A glutamate in a loop near the start of the target, a DUF4258 domain-containing protein from Planctomycetia, marks this binding site. Both chains of the starting antibody Fv reach toward it, and nearby helices add more acidic residues. All structures and binding outcomes here come from computation rather than experiment.

The target: MWRRIIWNEEIGGNVEHIDDHGLTVEDIEHVLAHCESEGVSHSSGQPCVFGYTPEGVYIIVVYEVVDEDRIYPVTAYEVPEP

The starting design: VH: QVQLQESGPGLVKPSETLSLTCTVSGFSVTSGFLHWVRQAPGKGLEWLGVILSRGGTRYNTPFTSRLTISVDTSKNQFSLKLSSVTAADTAVYYCARSRRRRLDHWGQGTLVTVSS VL: EIVLTQSPDFQSVTPKEKVTITCRASQSVGNNLHWYQQKPDQSPKLLIKHASTLESGIPSRFSGSGSGTDFTLTINSLEAEDAATYYCQQKSGYTITFGQGTKLEIK

Folding the sequences together gives this model.
């Protein structure tokens, strides 16, 4: 589906936003590559994935499809396991 | 096991460049955010800057013209260079990792003295 | 830039007394305020995260409280090994700042 993940390290970008939720770029990339399930965010209608970080935290990753090759993670945070 | 260890010269002459390396084990230098913090003798902790997992850097304002933080992924190391040092730069220098908003692992620190 | 101001700078204390250290932020930091303990000749150690949550392995005599701009670290019954310097820390964007430190010595 996609081949690249876009990370914006400027103030107000997704790297800062992910860090504010207590997650790392590594956490997000791991879950995107090894997700347990996929879905659509109830609140925004954007695509999402669910999975475990390398440390075993269950998270949702909500992302935006930029084009055929690229996605932009918009937000991610811990959620209850199913 | 996560470990960080500072290395470099303990003595640097005024006006020269202070150069330190932090060797990291138990995690990749591309994972998480990697910081330098210093402490002058008898003084408090002073944050110097951070290198982010994608290579971006952010420096504390007084150091923006003198400080460079870089990473060597092949050696699992990151480095500090502080140019044009004076006696005011004498301090114990720590490398540290942040995850989840806080500094969760620190090196042991290395004293660097700036003296003729 | 957010400035963290601790009080007091120094306190000489008797064992078993209650000790209170404060940290005031120049702007609200929500609950993103963390406390570190630094014993002589050692690296800082994380003590309390997110204002009030004890880090694993930290004795229950330590507690933290506050939100926004005013935060307190309490040692309920001081022990000799608690003689150290204590720092508060916040993160805004990618920038970290520390308070100036509070040194506790045993009387």
């Amino acid at each position: 589906m996609w081949r690249r993940i876009i990370w914006n390290e400027e103030i107000g970008g997704n790297v800062e936003h992910i860090d504010d939720h207590g997650l790392t770029v590594e956490d997000i990339e791991h879950v995107l590559a090894h997700c347990e399930s996929e879905g659509v965010s109830h609140s925004s209608g954007q695509p999402c994935v669910f999975g475990y970080t390398p440390e075993g935290v269950y998270i949702i990753v909500v992302y935006e499809v930029v084009d055929e090759d690229r996605i932009y993670p918009v937000t991610a945070y811990e959620v209850p396991e199913p | 096991q996560v470990q960080l260890q500072e290395s470099g010269p303990g003595l640097v002459k005024p006006s020269e460049t202070l150069s330190l390396t932090c060797t990291v084990s138990g995690f990749s230098v591309t994972s998480g955010f990697l910081h330098w913090v210093r402490q002058a003798p008898g003084k408090g902790l002073e944050w110097l800057g951070v290198i982010l997992s994608r290579g971006g850097t952010r420096y504390n304002t007084p150091f923006t013209s003198r400080l460079t933080i870089s990473v060597d992924t092949s050696k699992n190391q990151f480095s500090l260079k502080l140019s044009s040092v004076t006696a005011a730069d004498t301090a114990v220098y720590y490398c540290a990792r942040s995850r989840r908003r806080r500094l969760d692992h620190w090196g042991q620190g290395t004293l660097v003295t700036v003296s003729s | 830039e957010i400035v963290l101001t601790q009080s007091p700078d120094f306190q000489s204390v008797t064992p078993k007394e209650k000790v209170t250290i404060t940290c005031r932020a120049s702007q609200s930091v929500g609950n993103n305020l963390h406390w570190y303990q630094q014993k002589p000749d050692q690296s800082p150690k994380l003590l309390i995260k997110h204002a009030s949550t004890l880090e694993s392995g930290i004795p229950s005599r330590f507690s933290g409280s506050g939100s926004g701009t005013d935060f307190t670290l309490t040692i309920n019954s001081l022990e000799a090994e608690d003689a150290a310097t204590y720092y508060c820390q916040q993160k805004s964007g990618y920038t970290i700042t520390f308070g100036q430190g509070t040194k506790l010595e045993i009387k």

Antibody residues carry H: for heavy or L: for light, while target residues, such as that glutamate, Glu9, have no prefix. Numbering runs sequentially along each chain.

## Candidate 1: L:Y94F

L:Tyr94 lies against Glu9, Ile11, Val15 and Glu16 and hydrogen-bonds to the backbone of Glu9 and Glu16. What happens when L:Y94F removes its hydroxyl? The candidate ranks lower than the start, with no reliably predicted pose. Since the ring remains, the hydroxyl's bonds probably help position this loop.

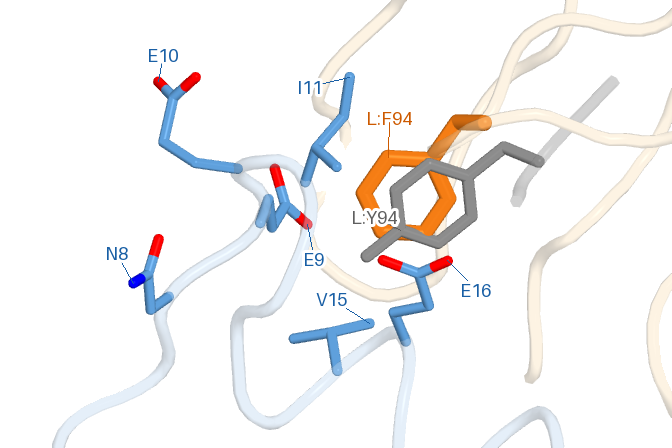
L:Y94F near Glu9, Ile11, Val15 and Glu16, with the old side chain gray, the new one orange and target residues blue. Here and below, any dashes link polar atoms that lie close in one sampled model; only those that persist from model to model count as bonds in the text.

## Candidate 2: H:R99G

Can glycine, in H:R99G, stand in for an arginine that touches Thr24 and forms salt bridges with Glu26 and Glu55? It ranks far lower, and the antibody's placement becomes uncertain. Losing a positive charge beside these acids is a likely cause, and glycine may also loosen the loop.

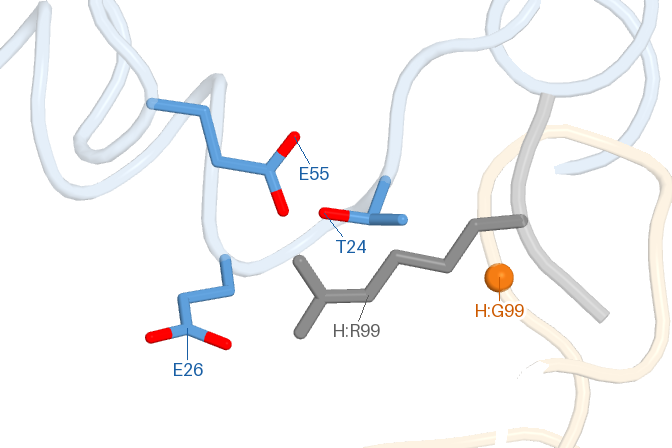
H:R99G with Thr24, Glu26 and Glu55.

## Candidate 3: H:S31Y and H:G56R

H:Ser31 hydrogen-bonds to Glu26, and the backbone of H:Gly56 to Glu9. How do the larger side chains of H:S31Y and H:G56R fare? Together they rank far lower, without a dependable pose. Either could crowd a close contact, but their effects cannot be separated.

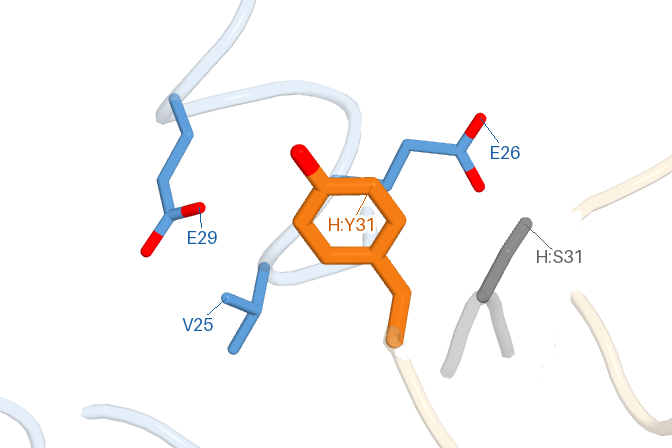
H:S31Y beside Val25, Glu26 and Glu29.

## Candidate 4: H:L52Y and H:R100N

H:Leu52 rests on Glu9, while H:Arg100 touches Gly22 and pairs with Asp27 and Glu55. What comes of combining H:L52Y with H:R100N? The design ranks far lower, and no clear complex emerges. Added bulk near Glu9, lost charge near the acids, or both could be responsible.

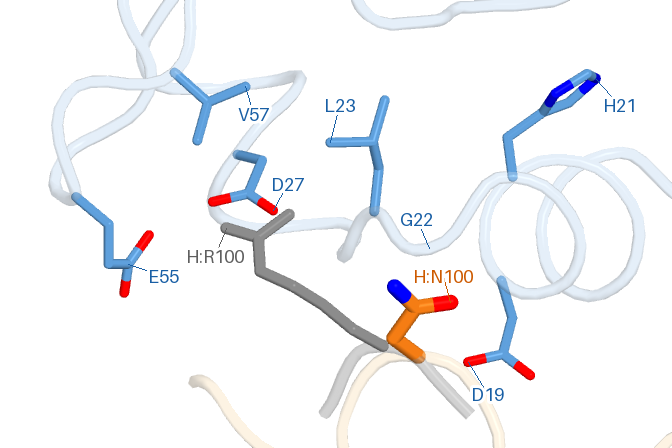
H:R100N laid onto the earlier design's pose, near Gly22, Asp27 and Glu55.

## Candidate 5: H:R100L

What if H:R100L alone replaces the arginine facing Gly22, Asp27 and Glu55? This ranks far lower too, leaving the pose unresolved. Leucine offers hydrocarbon but neither charge nor side-chain hydrogen bonds, which suggests that arginine's polar tip matters here.

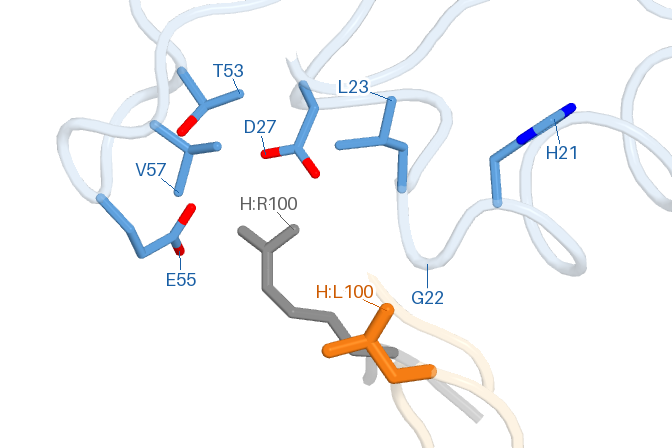
H:R100L laid onto the earlier design's pose, with Gly22, Asp27 and Glu55.

## Candidate 6: H:L52R

H:Leu52 meets Glu9 with a nonpolar side chain, so what does the positive charge of H:L52R do? The candidate ranks far lower and cannot be placed with confidence. Opposite charges attract, but a long arginine may simply not fit where leucine sits.

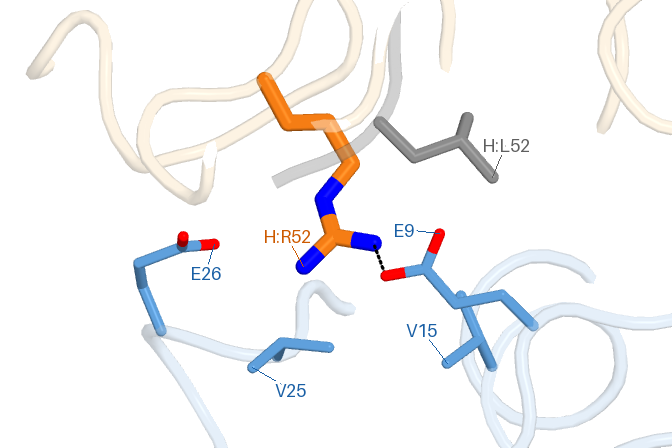
H:L52R among Glu9, Val15, Val25 and Glu26.

## Candidate 7: H:G56H

H:Gly56 bonds to Glu9 through its backbone. How does the loop respond when H:G56H adds a side chain? The result ranks lower, with an uncertain pose. Glycine allows tight turns and close approaches, and histidine may interfere with either.

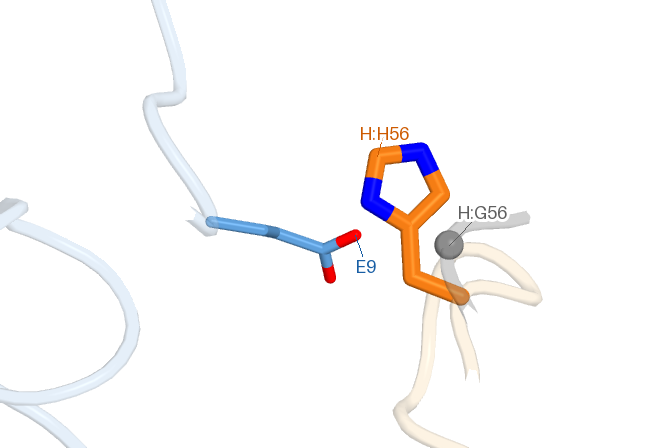
H:G56H next to Glu9.

## Candidate 8: L:Y94K

What does L:Y94K do in place of the tyrosine spanning Glu9, Ile11, Val15 and Glu16? It ranks about the same, so the start remains the best design so far.

Lysine touches only Ile11. The salt bridge from L:Lys91 to Asp19 disappears, as does the packing of H:Arg101 against Asp20. Meanwhile H:Thr30 bonds to Glu26, H:Ser31 meets Thr24, and the H:Ser53 backbone bonds to Glu9. These heavy-chain gains may offset the losses.

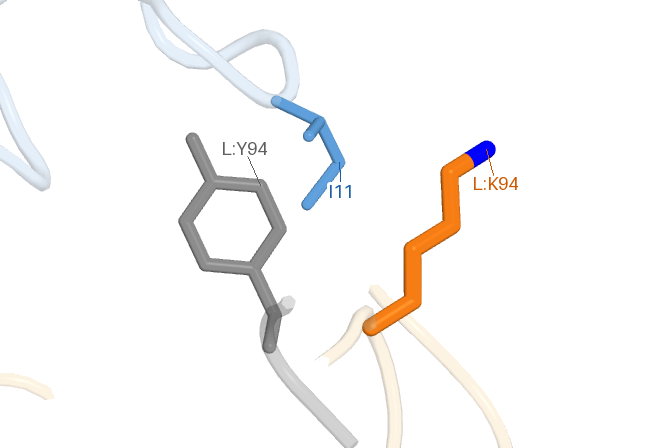
L:Y94K beside Ile11, with the old binder laid onto the new pose.

## Candidate 9: H:R58Y

H:Arg58 hydrogen-bonds to the backbone of Glu9. What follows when H:R58Y trades its charge for an aromatic ring? The candidate ranks higher and becomes the best design so far, so H:Tyr58 carries forward. Tyrosine keeps the bond and also leans against Ile11. This position apparently has more use for a hydrogen-bond donor with a nonpolar face than for a charge.

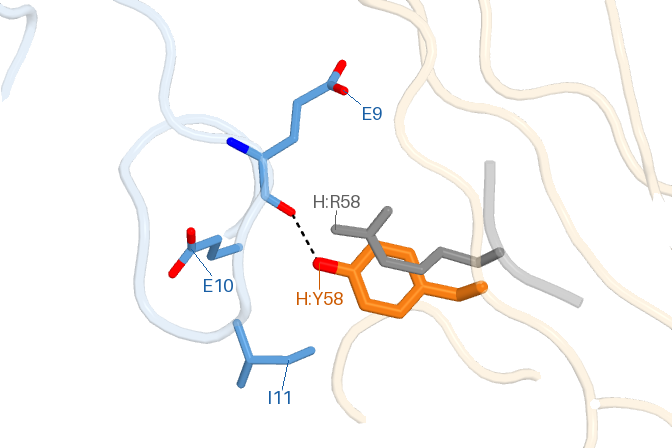
H:R58Y with Glu9, Glu10 and Ile11.

## Candidate 10: H:R54I

H:Arg54 lies along Trp7 and Glu9, with its backbone bonded to Glu9. Can H:R54I do the same job? It ranks far lower, and the prediction settles on no trustworthy pose. Short, branched isoleucine probably cannot match arginine's reach or its attraction to aromatic and acidic neighbors.

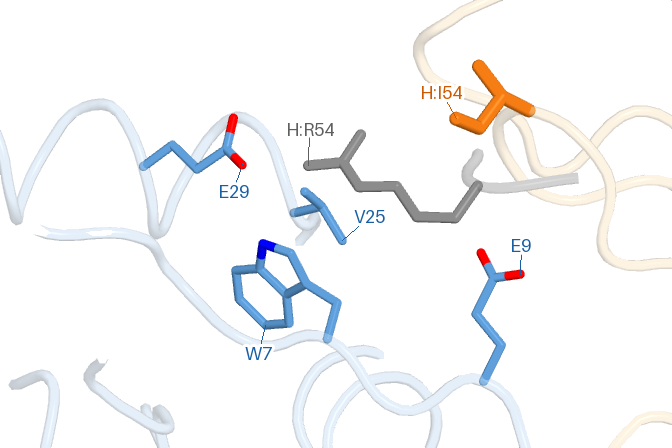
H:R54I laid onto the earlier design's pose, near Trp7, Glu9, Val25 and Glu29.

## Candidate 11: H:F33D

The ring of H:Phe33 covers Val15 and Asp19. How does H:F33D compare? It ranks far lower. The aspartate makes no lasting contact, although H:Arg100 picks up salt bridges to Asp27 and Glu55 and H:Arg101 bonds to the Asp19 backbone. Losing the ring and placing negative charge near Asp19 probably outweigh those gains.

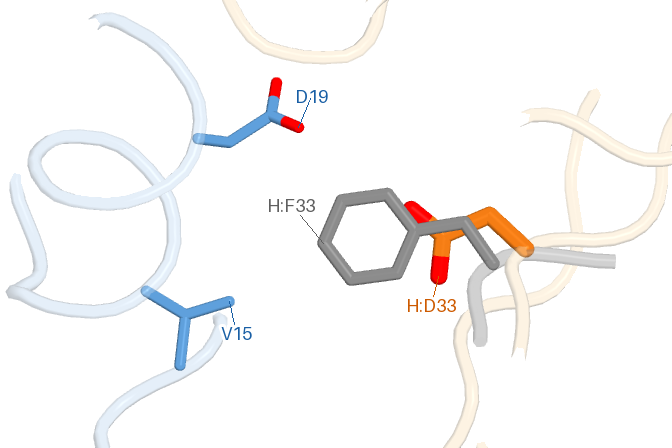
H:F33D with Val15 and Asp19.

## Candidate 12: H:R102A and L:G30D

Neither H:Arg102 nor L:Gly30 is in consistent contact with the target. Do H:R102A and L:G30D make a difference? The pair ranks far higher, and both replacements join H:R58Y in the best design so far.

Neither new residue engages the target steadily. H:Ser53 gains contact with Val25, while H:Tyr58 leaves Ile11, L:Lys91 loses its salt bridge to Asp19, and L:Tyr94 loses its bond to the Glu9 backbone. These contacts do not explain the improvement. An effect on loop shape is possible, and neither replacement can be credited alone.

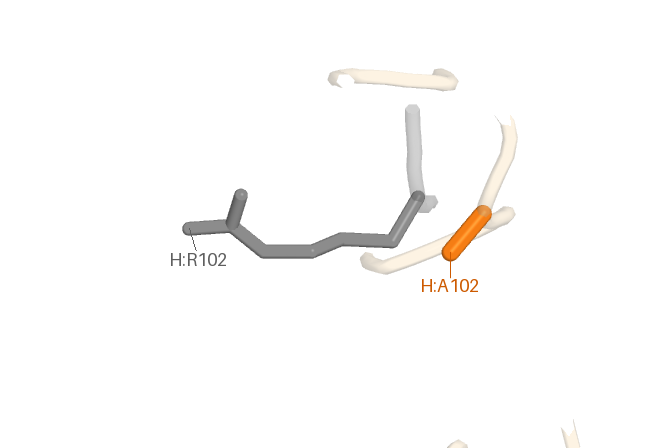
H:R102A, with no target residue close enough to be drawn.

## Candidate 13: H:Y58L

H:Tyr58 still bonds to the Glu9 backbone. Where does H:Y58L leave the design? It ranks far lower. Leucine loses steady touch with the target, though L:Tyr94 regains its own bond to that backbone. Both arginine and tyrosine can reach out and donate a hydrogen bond, which is probably what leucine lacks.

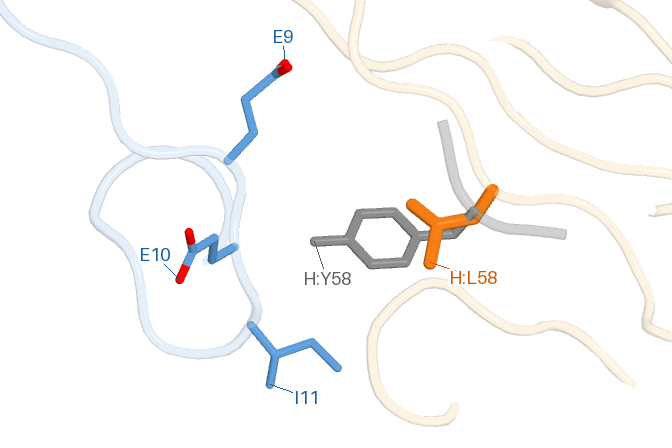
H:Y58L near Glu9, Glu10 and Ile11.

## Candidate 14: H:L52T

Does the smaller, polar side chain of H:L52T suit the spot where H:Leu52 presses on Glu9? The candidate ranks far lower, with its docking in doubt. As arginine also fares poorly here, leucine's particular size and nonpolar surface seem to matter.

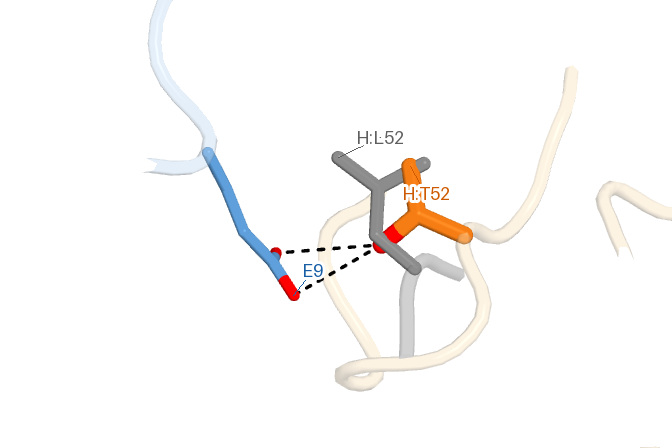
H:L52T beside Glu9.

## Candidate 15: H:S53M and L:Y94R

H:Ser53 touches Val25 and bonds through its backbone to Glu9. L:Tyr94 contacts Ile11 and Glu16 and bonds to the latter's backbone. What do H:S53M and L:Y94R do together? They rank far lower.

Methionine keeps serine's contacts and adds Thr24, while the new arginine retains only Ile11. Elsewhere, H:Arg100 settles against Asp20 and H:Arg101 pairs with Glu16. Losing tyrosine's hold may be the cost, but lysine is tolerated there in candidate 8, so methionine could also be responsible.

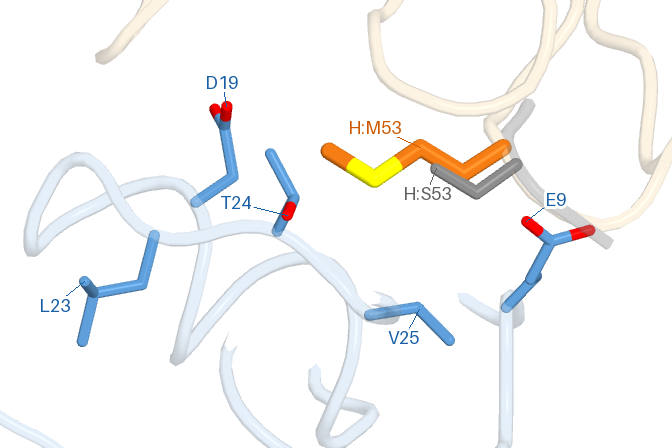
H:S53M near Glu9, Thr24 and Val25.

## Candidate 16: H:R54L and H:Y58F

H:Arg54 now contacts Trp7, Glu9 and Val25, and both it and H:Tyr58 hydrogen-bond with Glu9. What is the effect of the nonpolar pair H:R54L and H:Y58F? The design ranks far lower. The pose shifts, and neither new residue holds a contact. H:Ser53 lets go of Glu9 and Val25, and H:Arg100 loses its backbone bond to Asp19. Together the replacements probably unseat the loop around Glu9.

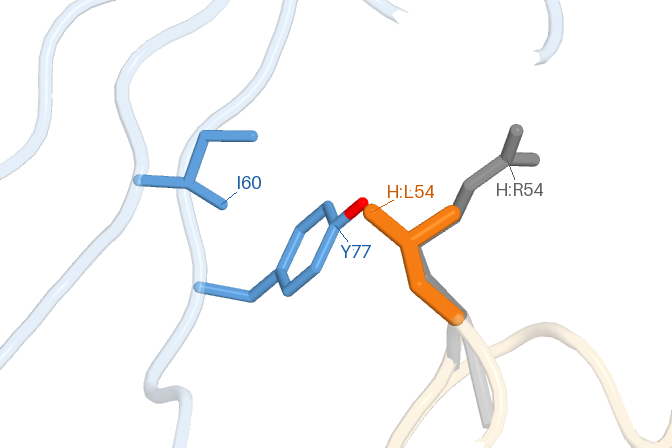
H:R54L with Ile60 and Tyr77, the old binder laid onto the new pose.

## Candidate 17: L:G93E

L:Gly93 only grazes Ile11 and Glu16. What does the longer reach of L:G93E bring? The candidate ranks far lower and lacks a convincing pose. Glutamate may be repelled by Glu16, or any sizable side chain may disturb the loop carrying L:Tyr94.

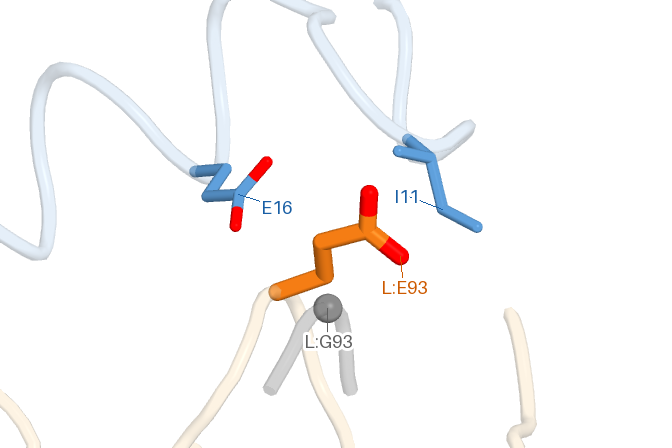
L:G93E with Ile11 and Glu16.

## Candidate 18: H:L52R and H:G55P

H:Leu52 sits against Glu9, which H:Gly55 just brushes. How do H:L52R and H:G55P fare in combination? They rank far lower, with no well-defined complex. H:L52R alone has a large cost in candidate 6 and may be enough to explain this, leaving proline's effect unknown.

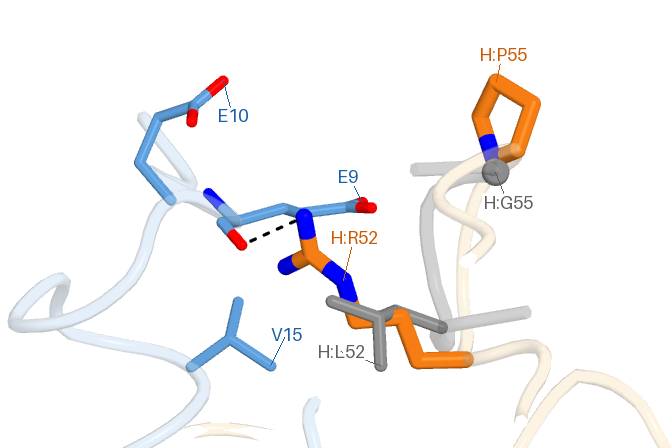
H:L52R and H:G55P near Glu9, Glu10 and Val15.

## What the predictions favor

Candidate 12 is the best overall. It carries H:R58Y, H:R102A and L:G30D, ranks far higher than the start, and has a confidently predicted interface.

Its sequence: VH: QVQLQESGPGLVKPSETLSLTCTVSGFSVTSGFLHWVRQAPGKGLEWLGVILSRGGTYYNTPFTSRLTISVDTSKNQFSLKLSSVTAADTAVYYCARSRRRALDHWGQGTLVTVSS VL: EIVLTQSPDFQSVTPKEKVTITCRASQSVDNNLHWYQQKPDQSPKLLIKHASTLESGIPSRFSGSGSGTDFTLTINSLEAEDAATYYCQQKSGYTITFGQGTKLEIK

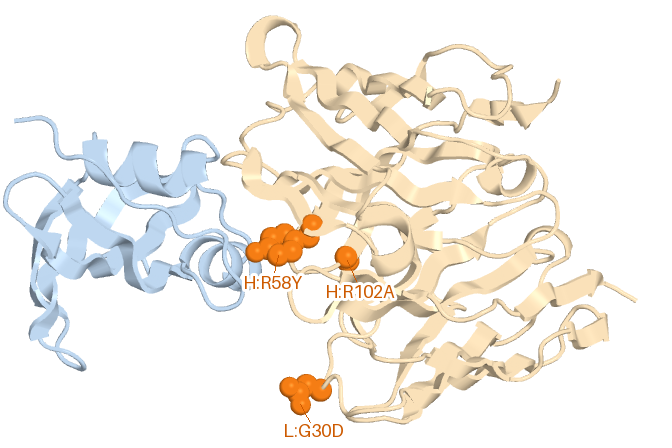
The whole final complex, with the target pale blue, the binder pale orange and side chains that differ from the start as orange spheres.

The predictions favor a heavy-chain loop fitted closely around Glu9. That means leucine at H:52, arginine at H:54 reaching Trp7 and Val25, glycine at H:56, and tyrosine at H:58 bonding to the target's backbone. Nearby, they favor the ring of H:Phe33 over Val15 and Asp19, and L:Tyr94 against Ile11 and Glu16, although lysine at L:94 ranks about level in the starting design.

Positive charge is favored at particular places. In the final model, H:Arg101 pairs with Asp20 and L:Lys91 with Glu16. H:Arg99 and H:Arg100 also look worth keeping, though their starting salt bridges are absent: the former touches Thr24, and the latter lies along Asp19 through Gly22. Away from direct contact, H:Ala102 and L:Asp30 are favored as a pair.

The predictions argue against acids at H:33 or L:93, purely nonpolar side chains at H:54, H:58 or H:100, and arginine or threonine at H:52. Even on this acidic target, a positive charge appears useful only where its side chain fits.